# Interface chemistry of a minibinder against FliJ

The surface that the binder covers on the flagellar protein FliJ from Thermodesulfobacteriota runs from an N-terminal loop along the first helix and includes a patch of helix near the C-terminus. It is largely aliphatic and basic near the loop and richer in amide side chains farther along. All structures and outcomes described here are computed predictions, and none comes from an experiment.

Target sequence: MAYHYRLETLLTVRRNFEEQAQQRLAHELFVLKNHKKYLAELEEQRLDLFAVLEERKKHTIAAAMFSFYVEAIHAKNRQIAFQKNAVLAQQEMIETVRADLVTKVKARKVVERLKEKDFLVWQREVLRLEQLESDEQSVMRFGKEVA

Starting binder of 94 residues: MSLLASLRSMSRDQRESFVAELIELFKRTHVRLIFLYMTGSDGNPEEIAEVRALYQELQKLIQAIVEVDLEEADDDDDDDDDIRELREEFRAAA

Predicted structure:
Amino acid sequence: MAYHYRLETLLTVRRNFEEQAQQRLAHELFVLKNHKKYLAELEEQRLDLFAVLEERKKHTIAAAMFSFYVEAIHAKNRQIAFQKNAVLAQQEMIETVRADLVTKVKARKVVERLKEKDFLVWQREVLRLEQLESDEQSVMRFGKEVA
Amino acid sequence: MSLLASLRSMSRDQRESFVAELIELFKRTHVRLIFLYMTGSDGNPEEIAEVRALYQELQKLIQAIVEVDLEEADDDDDDDDDIRELREEFRAAA
Repeated sequence: MAYHYRLETLLTVRRNFEEQAQQRLAHELFVLKNHKKYLAELEEQRLDLFAVLEERKKHTIAAAMFSFYVEAIHAKNRQIAFQKNAVLAQQEMIETVRADLVTKVKARKVVERLKEKDFLVWQREVLRLEQLESDEQSVMRFGKEVA
Repeated sequence: MSLLASLRSMSRDQRESFVAELIELFKRTHVRLIFLYMTGSDGNPEEIAEVRALYQELQKLIQAIVEVDLEEADDDDDDDDDIRELREEFRAAA
């Protein structure tokens, strides 16, 4: 006789919720990776601006041109500050998503442990019924041999 | 006939088969929502609303099926504290 768990529907649903939470976490980690990549690009662009300004200072430079590069560096500093905050906000959101995944894992494990208990009860009952059938066959066989 | 009454009229095997089909659609809908959020709402605000509504309706239907199965399990067995706890937990999470 095949085993069938009466709460299999609940277990299937909880496994699906856990899978969805895992997918959400993977997505948010990818978004974080992209935010960090953009921050690194902004920081490299700022280094390039400093390098250009230093090269131009070796030659005569107009006051307007110097001011242009200084203002470009200041604009880049503001972009970097904004992007650093975006990285931090994403990290905070990831911790919430990670906590949700932990909740889903725990919920699935509870039902899996209950299924394991139920399976052991079912397994003992199958063995009991098989022993009873074997005992009945032995009685029939003994009765025929005596007749 | 109400949704719950219709679900209660189905056999347990029928409900299991039904929820398996619903979960496959639910998974596809979830993936579609993630994709739409990645591309932003600027291009597809109507589509996001439609997919979100479908996702929510599927969630409600799946939850109703689980509730009926939990009711049936509670009625079929002697009072099982584990079954009662699962029903309470499920209602609190919904």

Helices 2 and 3 of the binder follow the target's first helix, while a later acidic stretch meets target Arg6 and Lys117. Every mutation is in the binder, and each mutant is compared with the parent sequence, meaning the best design up to that point.

## Contacts along the target's first helix

The first mutant changes Asp69 to Phe in helix 3, where the aspartate hydrogen-bonds to target Thr9. This is computed to be strongly unfavorable, and the starting sequence stays. No reliable binding pose emerges, perhaps because a bulky ring cannot replace a polar partner for the threonine hydroxyl.

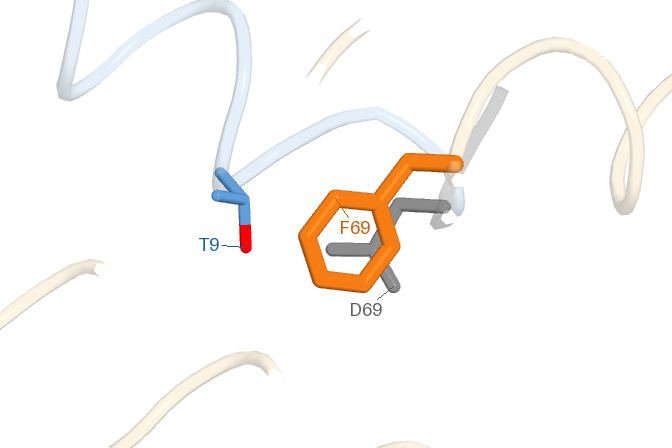
Asp69 to Phe beside target Thr9, with the old side chain in gray, the new one in orange and the target in blue. Each close-up shows one of several predicted models, with close polar atoms joined by dashes; some don't hold up in repeat predictions, and the text doesn't count them.

Lys27 to Arg alters a helix 2 residue that rests against target Asn16 and forms a salt bridge with Glu19. The mutation is computed to be favorable and enters the parent sequence. Arginine keeps the salt bridge without the Asn16 contact; its broader guanidinium group may suit the carboxylate better.

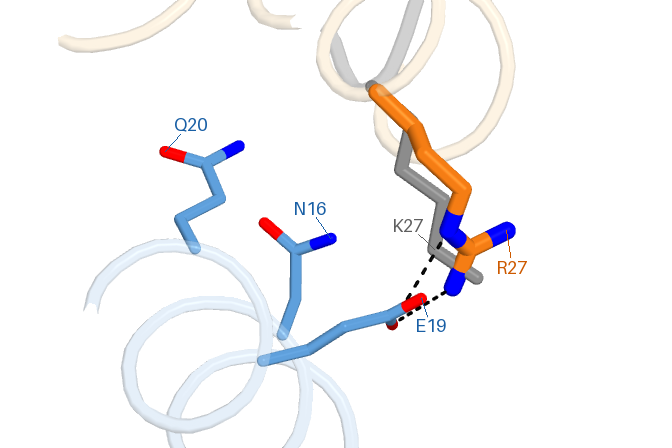
Lys27 to Arg, with target Asn16, Glu19 and Gln20.

The next mutant combines Phe26 to Gln, Ile34 to Leu and Ala73 to Leu. In helix 2, Phe26 lies against target Phe17 and Gln20, and Ile34 against target Gln23 and His27; the loop residue Ala73 grazes target Arg6 and Leu7. Computed to be favorable, all three are carried forward. Gln26 hydrogen-bonds to target Asn16 and Gln20, Leu34 adds contact with target Arg24 and a backbone hydrogen bond to His27, and Leu73 settles against target Leu7, although Arg27 loses its salt bridge. Amide pairing and nonpolar packing could both help, but their shares cannot be separated.

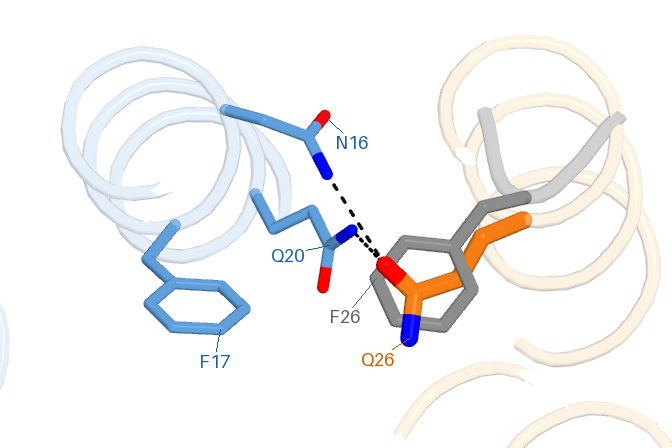
Phe26 to Gln, with target Asn16, Phe17 and Gln20.

Leu34 to Met revisits the position facing target Gln23, Arg24 and His27, together with Gln59 to Lys in helix 3, which touches target Phe17. The pair is computed to be markedly unfavorable and is dropped. Lys59 still meets Phe17, but Met34 gives up Gln23 and the backbone hydrogen bond, and binder Asp69 loses its bond to target Thr9. These losses may explain the result, and either mutation could be responsible.

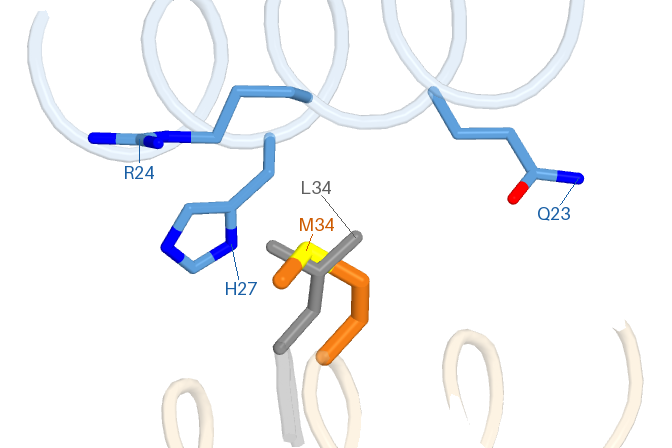
Leu34 to Met, with target Gln23, Arg24 and His27.

## Around the target's N-terminal loop

Glu16 to Asp and Arg27 to Ala shorten two helix 2 side chains, the first hydrogen-bonded to target His4 and the second now only brushing target Glu19. The outcome is computed to be highly unfavorable, so the parent sequence stands. The binder cannot be placed with confidence, possibly because one or both side chains no longer reach their partners.

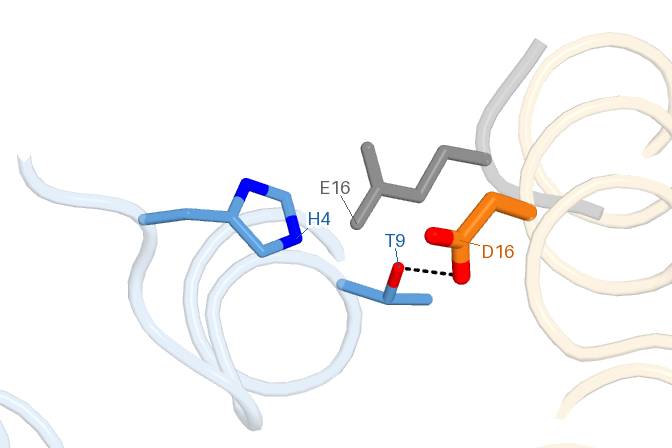
Glu16 to Asp, with target His4 and Thr9.

Asp74 to Gln removes a charge from a loop position with no consistent target contact. It is computed to be neutral and is not retained. Glutamine only skims target Arg6, suggesting a peripheral position.

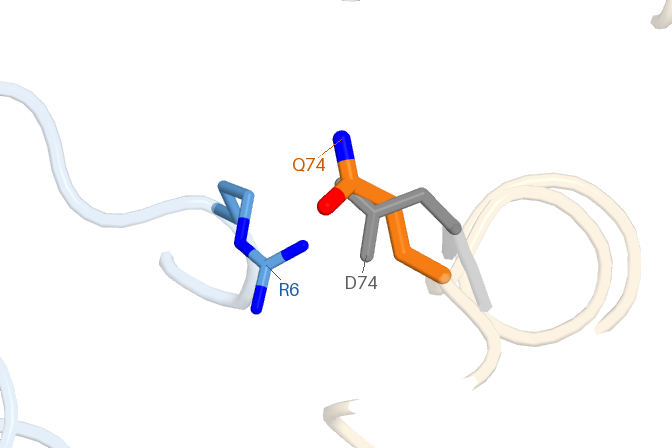
Asp74 to Gln, with target Arg6.

In helix 3, Ile65 to Pro replaces a residue in marginal contact with target Thr9. This mutant is computed to be strongly unfavorable and is discarded. It yields no dependable pose, probably because proline, lacking a backbone amide hydrogen, disturbs the helix.

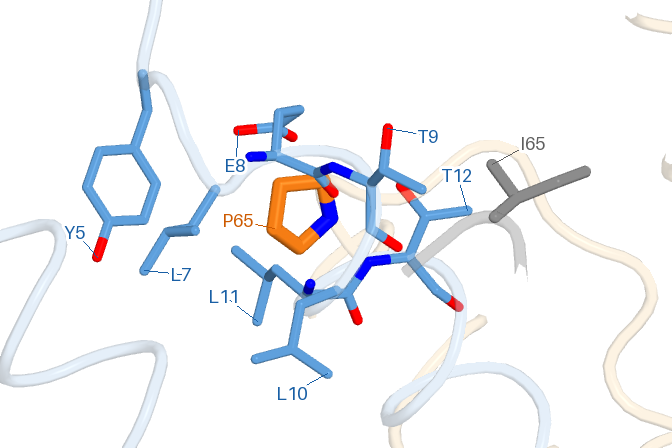
Ile65 to Pro laid onto the earlier design's pose, with target Tyr5 and Leu7 through Thr12.

Leu73 to Tyr places an aromatic ring where the binder's loop meets target Leu7. The computed effect is negligible, and leucine stays. Tyrosine contacts both Leu7 and Arg6 of the target, and Arg6 gains a backbone hydrogen bond with binder Glu72. However, Arg6 also loses its salt bridge to binder Asp77 and lies near the like charge of binder Arg12, so the effects may cancel.

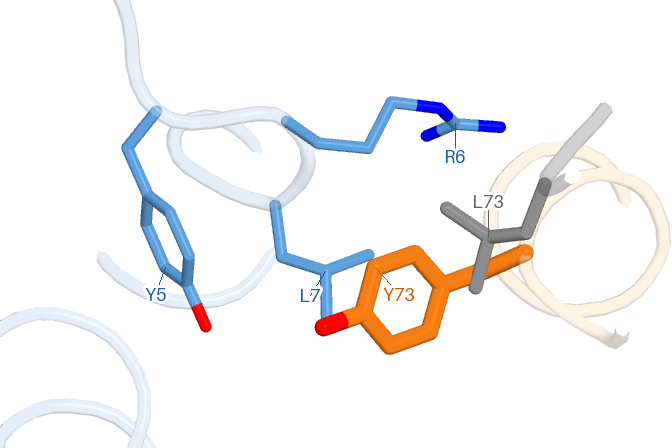
Leu73 to Tyr, with target Tyr5, Arg6 and Leu7.

## The center of the interface and its flanks

One mutant joins Ile23 to Glu, Gln26 to Asn and Asp80 to Trp. Ile23, in helix 2, covers target Thr12, Val13 and Asn16; Gln26 bonds to target Asn16 and Gln20; and the loop residue Asp80 pairs with target Lys117. Together they are computed to be very unfavorable, and none is kept. Without a trustworthy pose the cause is uncertain: a charge beside valine, a shorter amide and a lost salt bridge are all candidates.

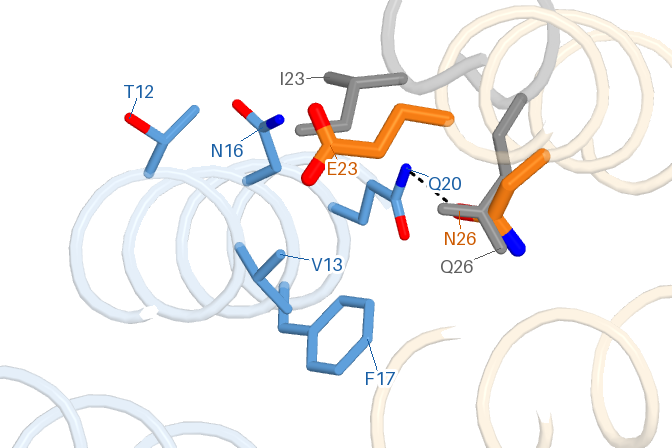
Ile23 to Glu and Gln26 to Asn, with target Thr12, Val13, Asn16, Phe17 and Gln20.

Leu70 to Met changes a helix 3 residue that lightly touches target Leu7. It is computed to make little difference, leaving the parent sequence unchanged. Methionine makes only glancing contact with target Leu7 and Leu10, consistent with an even exchange of nonpolar side chains.

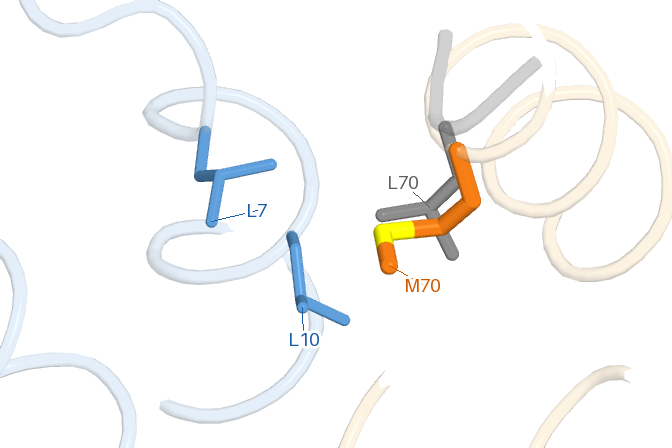
Leu70 to Met, with target Leu7 and Leu10.

Ile23 to Ser puts a small hydroxyl-bearing side chain at the position covering target Thr12, Val13 and Asn16. The mutant is computed to be favorable and becomes the parent sequence. Serine touches only Asn16, while binder Val19 gains target Thr12, and binder Arg12 reaches target His4 despite approaching the positive Arg6. A smaller residue may let helix 2 seat more comfortably.

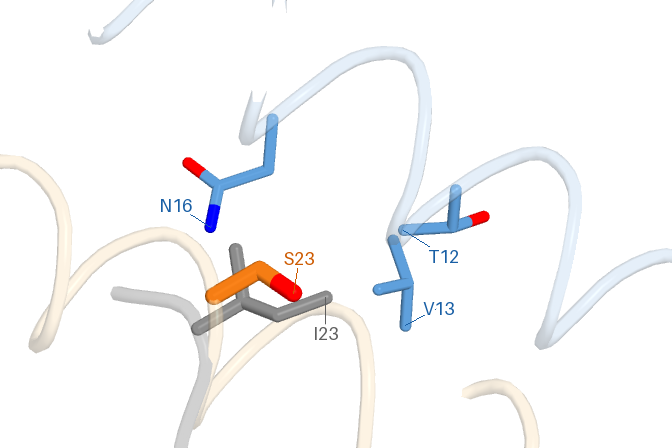
Ile23 to Ser, with target Thr12, Val13 and Asn16.

## Binder helices 5 and 3

Glu89 to Arg reverses a helix 5 charge in slight contact with target Arg14. Computed to be unfavorable, it is set aside. The new arginine has no stable target contact, plausibly through repulsion from Arg14, and binder His30 loses contact with target Arg24.

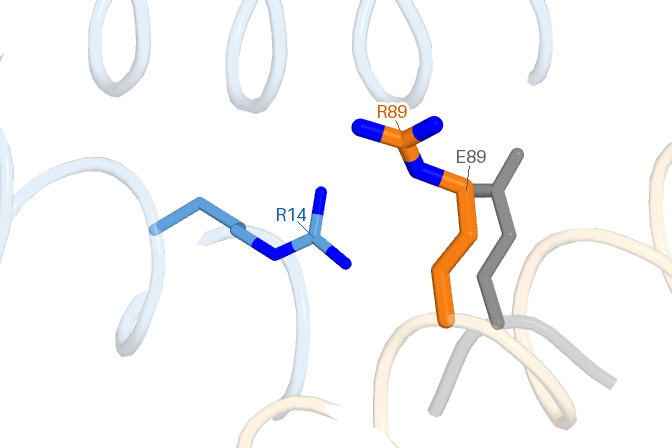
Glu89 to Arg, with target Arg14.

At the adjacent position, Phe90 to Glu replaces a ring that just reaches target Leu10. The substitution is computed to be unfavorable, and phenylalanine remains. Glutamate finds no lasting partner. Other helix 5 residues gain contacts, but binder Arg12 and His30 part from target His4 and Arg24, respectively. The ring may help support the binder's own packing.

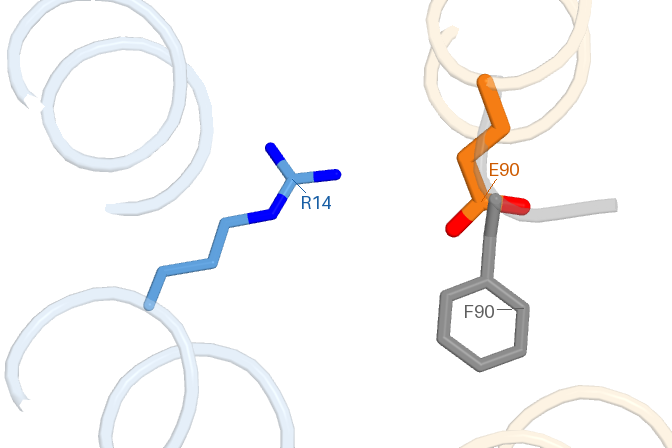
Phe90 to Glu, with the old binder laid onto the new pose and target Arg14 drawn.

Ile65 to Lys returns to the helix 3 position bordering target Thr9. This is computed to be strongly unfavorable and is not adopted. Lysine hydrogen-bonds to Thr9 and helix 5 gains contacts, yet binder Arg12, Glu16 and Val19 lose their packing against target His4, Glu8 and Thr9, respectively. Taken with the proline mutant, this suggests that isoleucine helps hold the binder's helices in place.

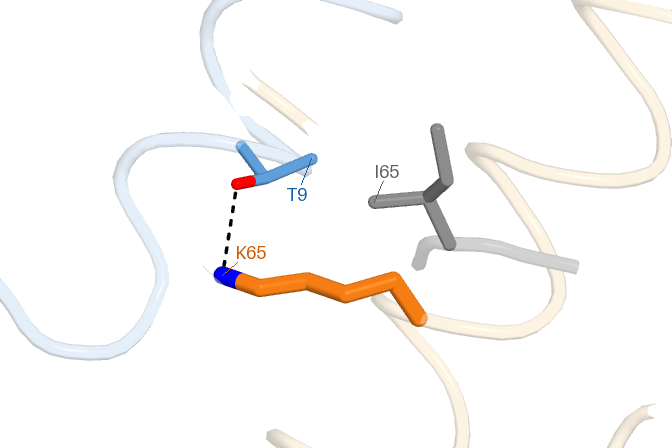
Ile65 to Lys, with target Thr9.

## Binder helix 2 and the C-terminus

His30 to Leu and Val31 to Ala change neighbors in helix 2. His30 lies against target Gln20 and Arg24 and hydrogen-bonds to Gln23, which binder Val31 also touches. The double mutant is computed to be favorable and replaces the parent sequence. Leu30 packs against all three target residues, while Ala31 scarcely reaches Gln23. Binder Arg27 gains a hydrogen bond to target Asn16, and binder Arg12 one to the backbone of target Arg6, though Leu34 leaves target Arg24. A better fit along the helix may outweigh the lost histidine bond, but neither mutation is tested alone.

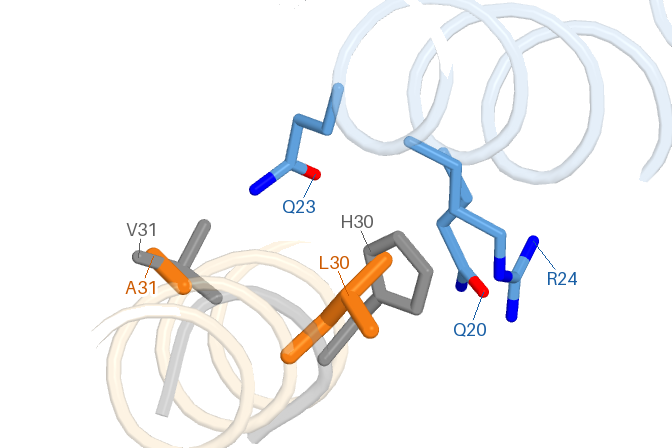
His30 to Leu and Val31 to Ala, with target Gln20, Gln23 and Arg24.

Ala93 to Asp adds a charge near the end of helix 5, where alanine has no persistent target contact. The change is computed to be neutral and is left out. Aspartate likewise stays clear of the target, which probably explains the indifference, although binder Asp69 loses its packing against target Thr9.

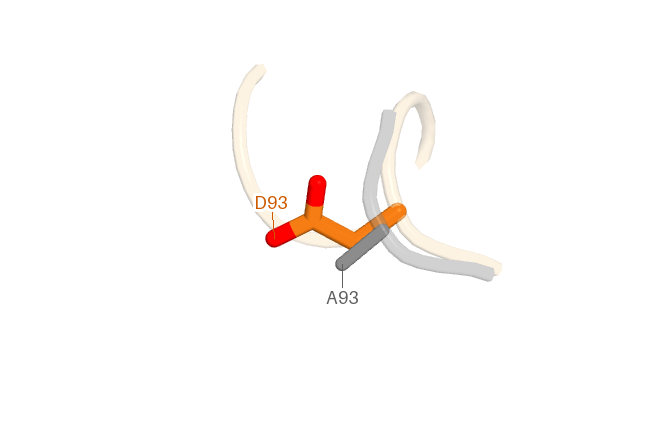
Ala93 to Asp, with no target residue close enough to draw.

## The complete interface

The best design carries Ile23 to Ser, Phe26 to Gln, Lys27 to Arg, His30 to Leu, Val31 to Ala, Ile34 to Leu and Ala73 to Leu. It is computed to be far more favorable than the start, with a confidently predicted interface.

Final sequence: MSLLASLRSMSRDQRESFVAELSELQRRTLARLLFLYMTGSDGNPEEIAEVRALYQELQKLIQAIVEVDLEELDDDDDDDDDIRELREEFRAAA

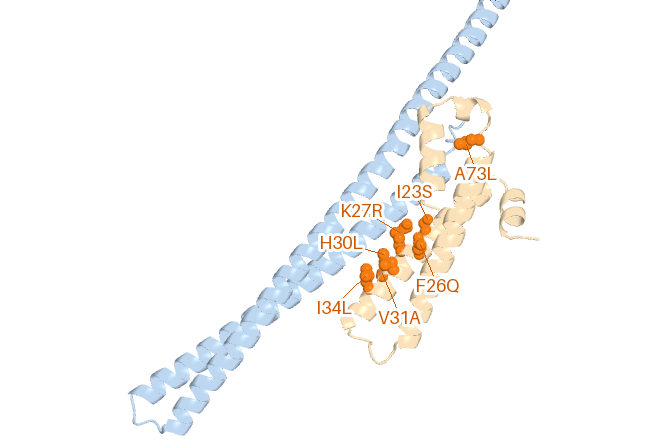
The final complex, with the target pale blue, the binder pale orange and side chains that differ from the start as orange spheres.

The predictions favor a binder whose helix 2 answers the target's polar residues in kind: glutamine at 26 for target Asn16 and Gln20, and arginine at 27 for target Asn16 and Glu19. They prefer serine to isoleucine at 23. Leucines at 30 and 34 suit the target stretch from Gln20 to His27, although these, like Gln26, are supported only in combinations.

Nonpolar binder residues cover the aliphatic patch, with Ile62 and Val66 on target Val13, Leu73 on target Leu7, and Leu86 on target Leu10, Val111 and Leu114. Around it, binder Glu16 and Asp69 hydrogen-bond to target His4 and Thr9, while acids at 77, 82 and 89 pair with target Arg6, Lys117 and Arg14.

The predictions disfavor phenylalanine at 69, proline or lysine at 65, arginine at 89 and glutamate at 90, so even residues with little target contact can be worth preserving. The mutations tried at 70, 74 and 93 leave predicted binding about the same.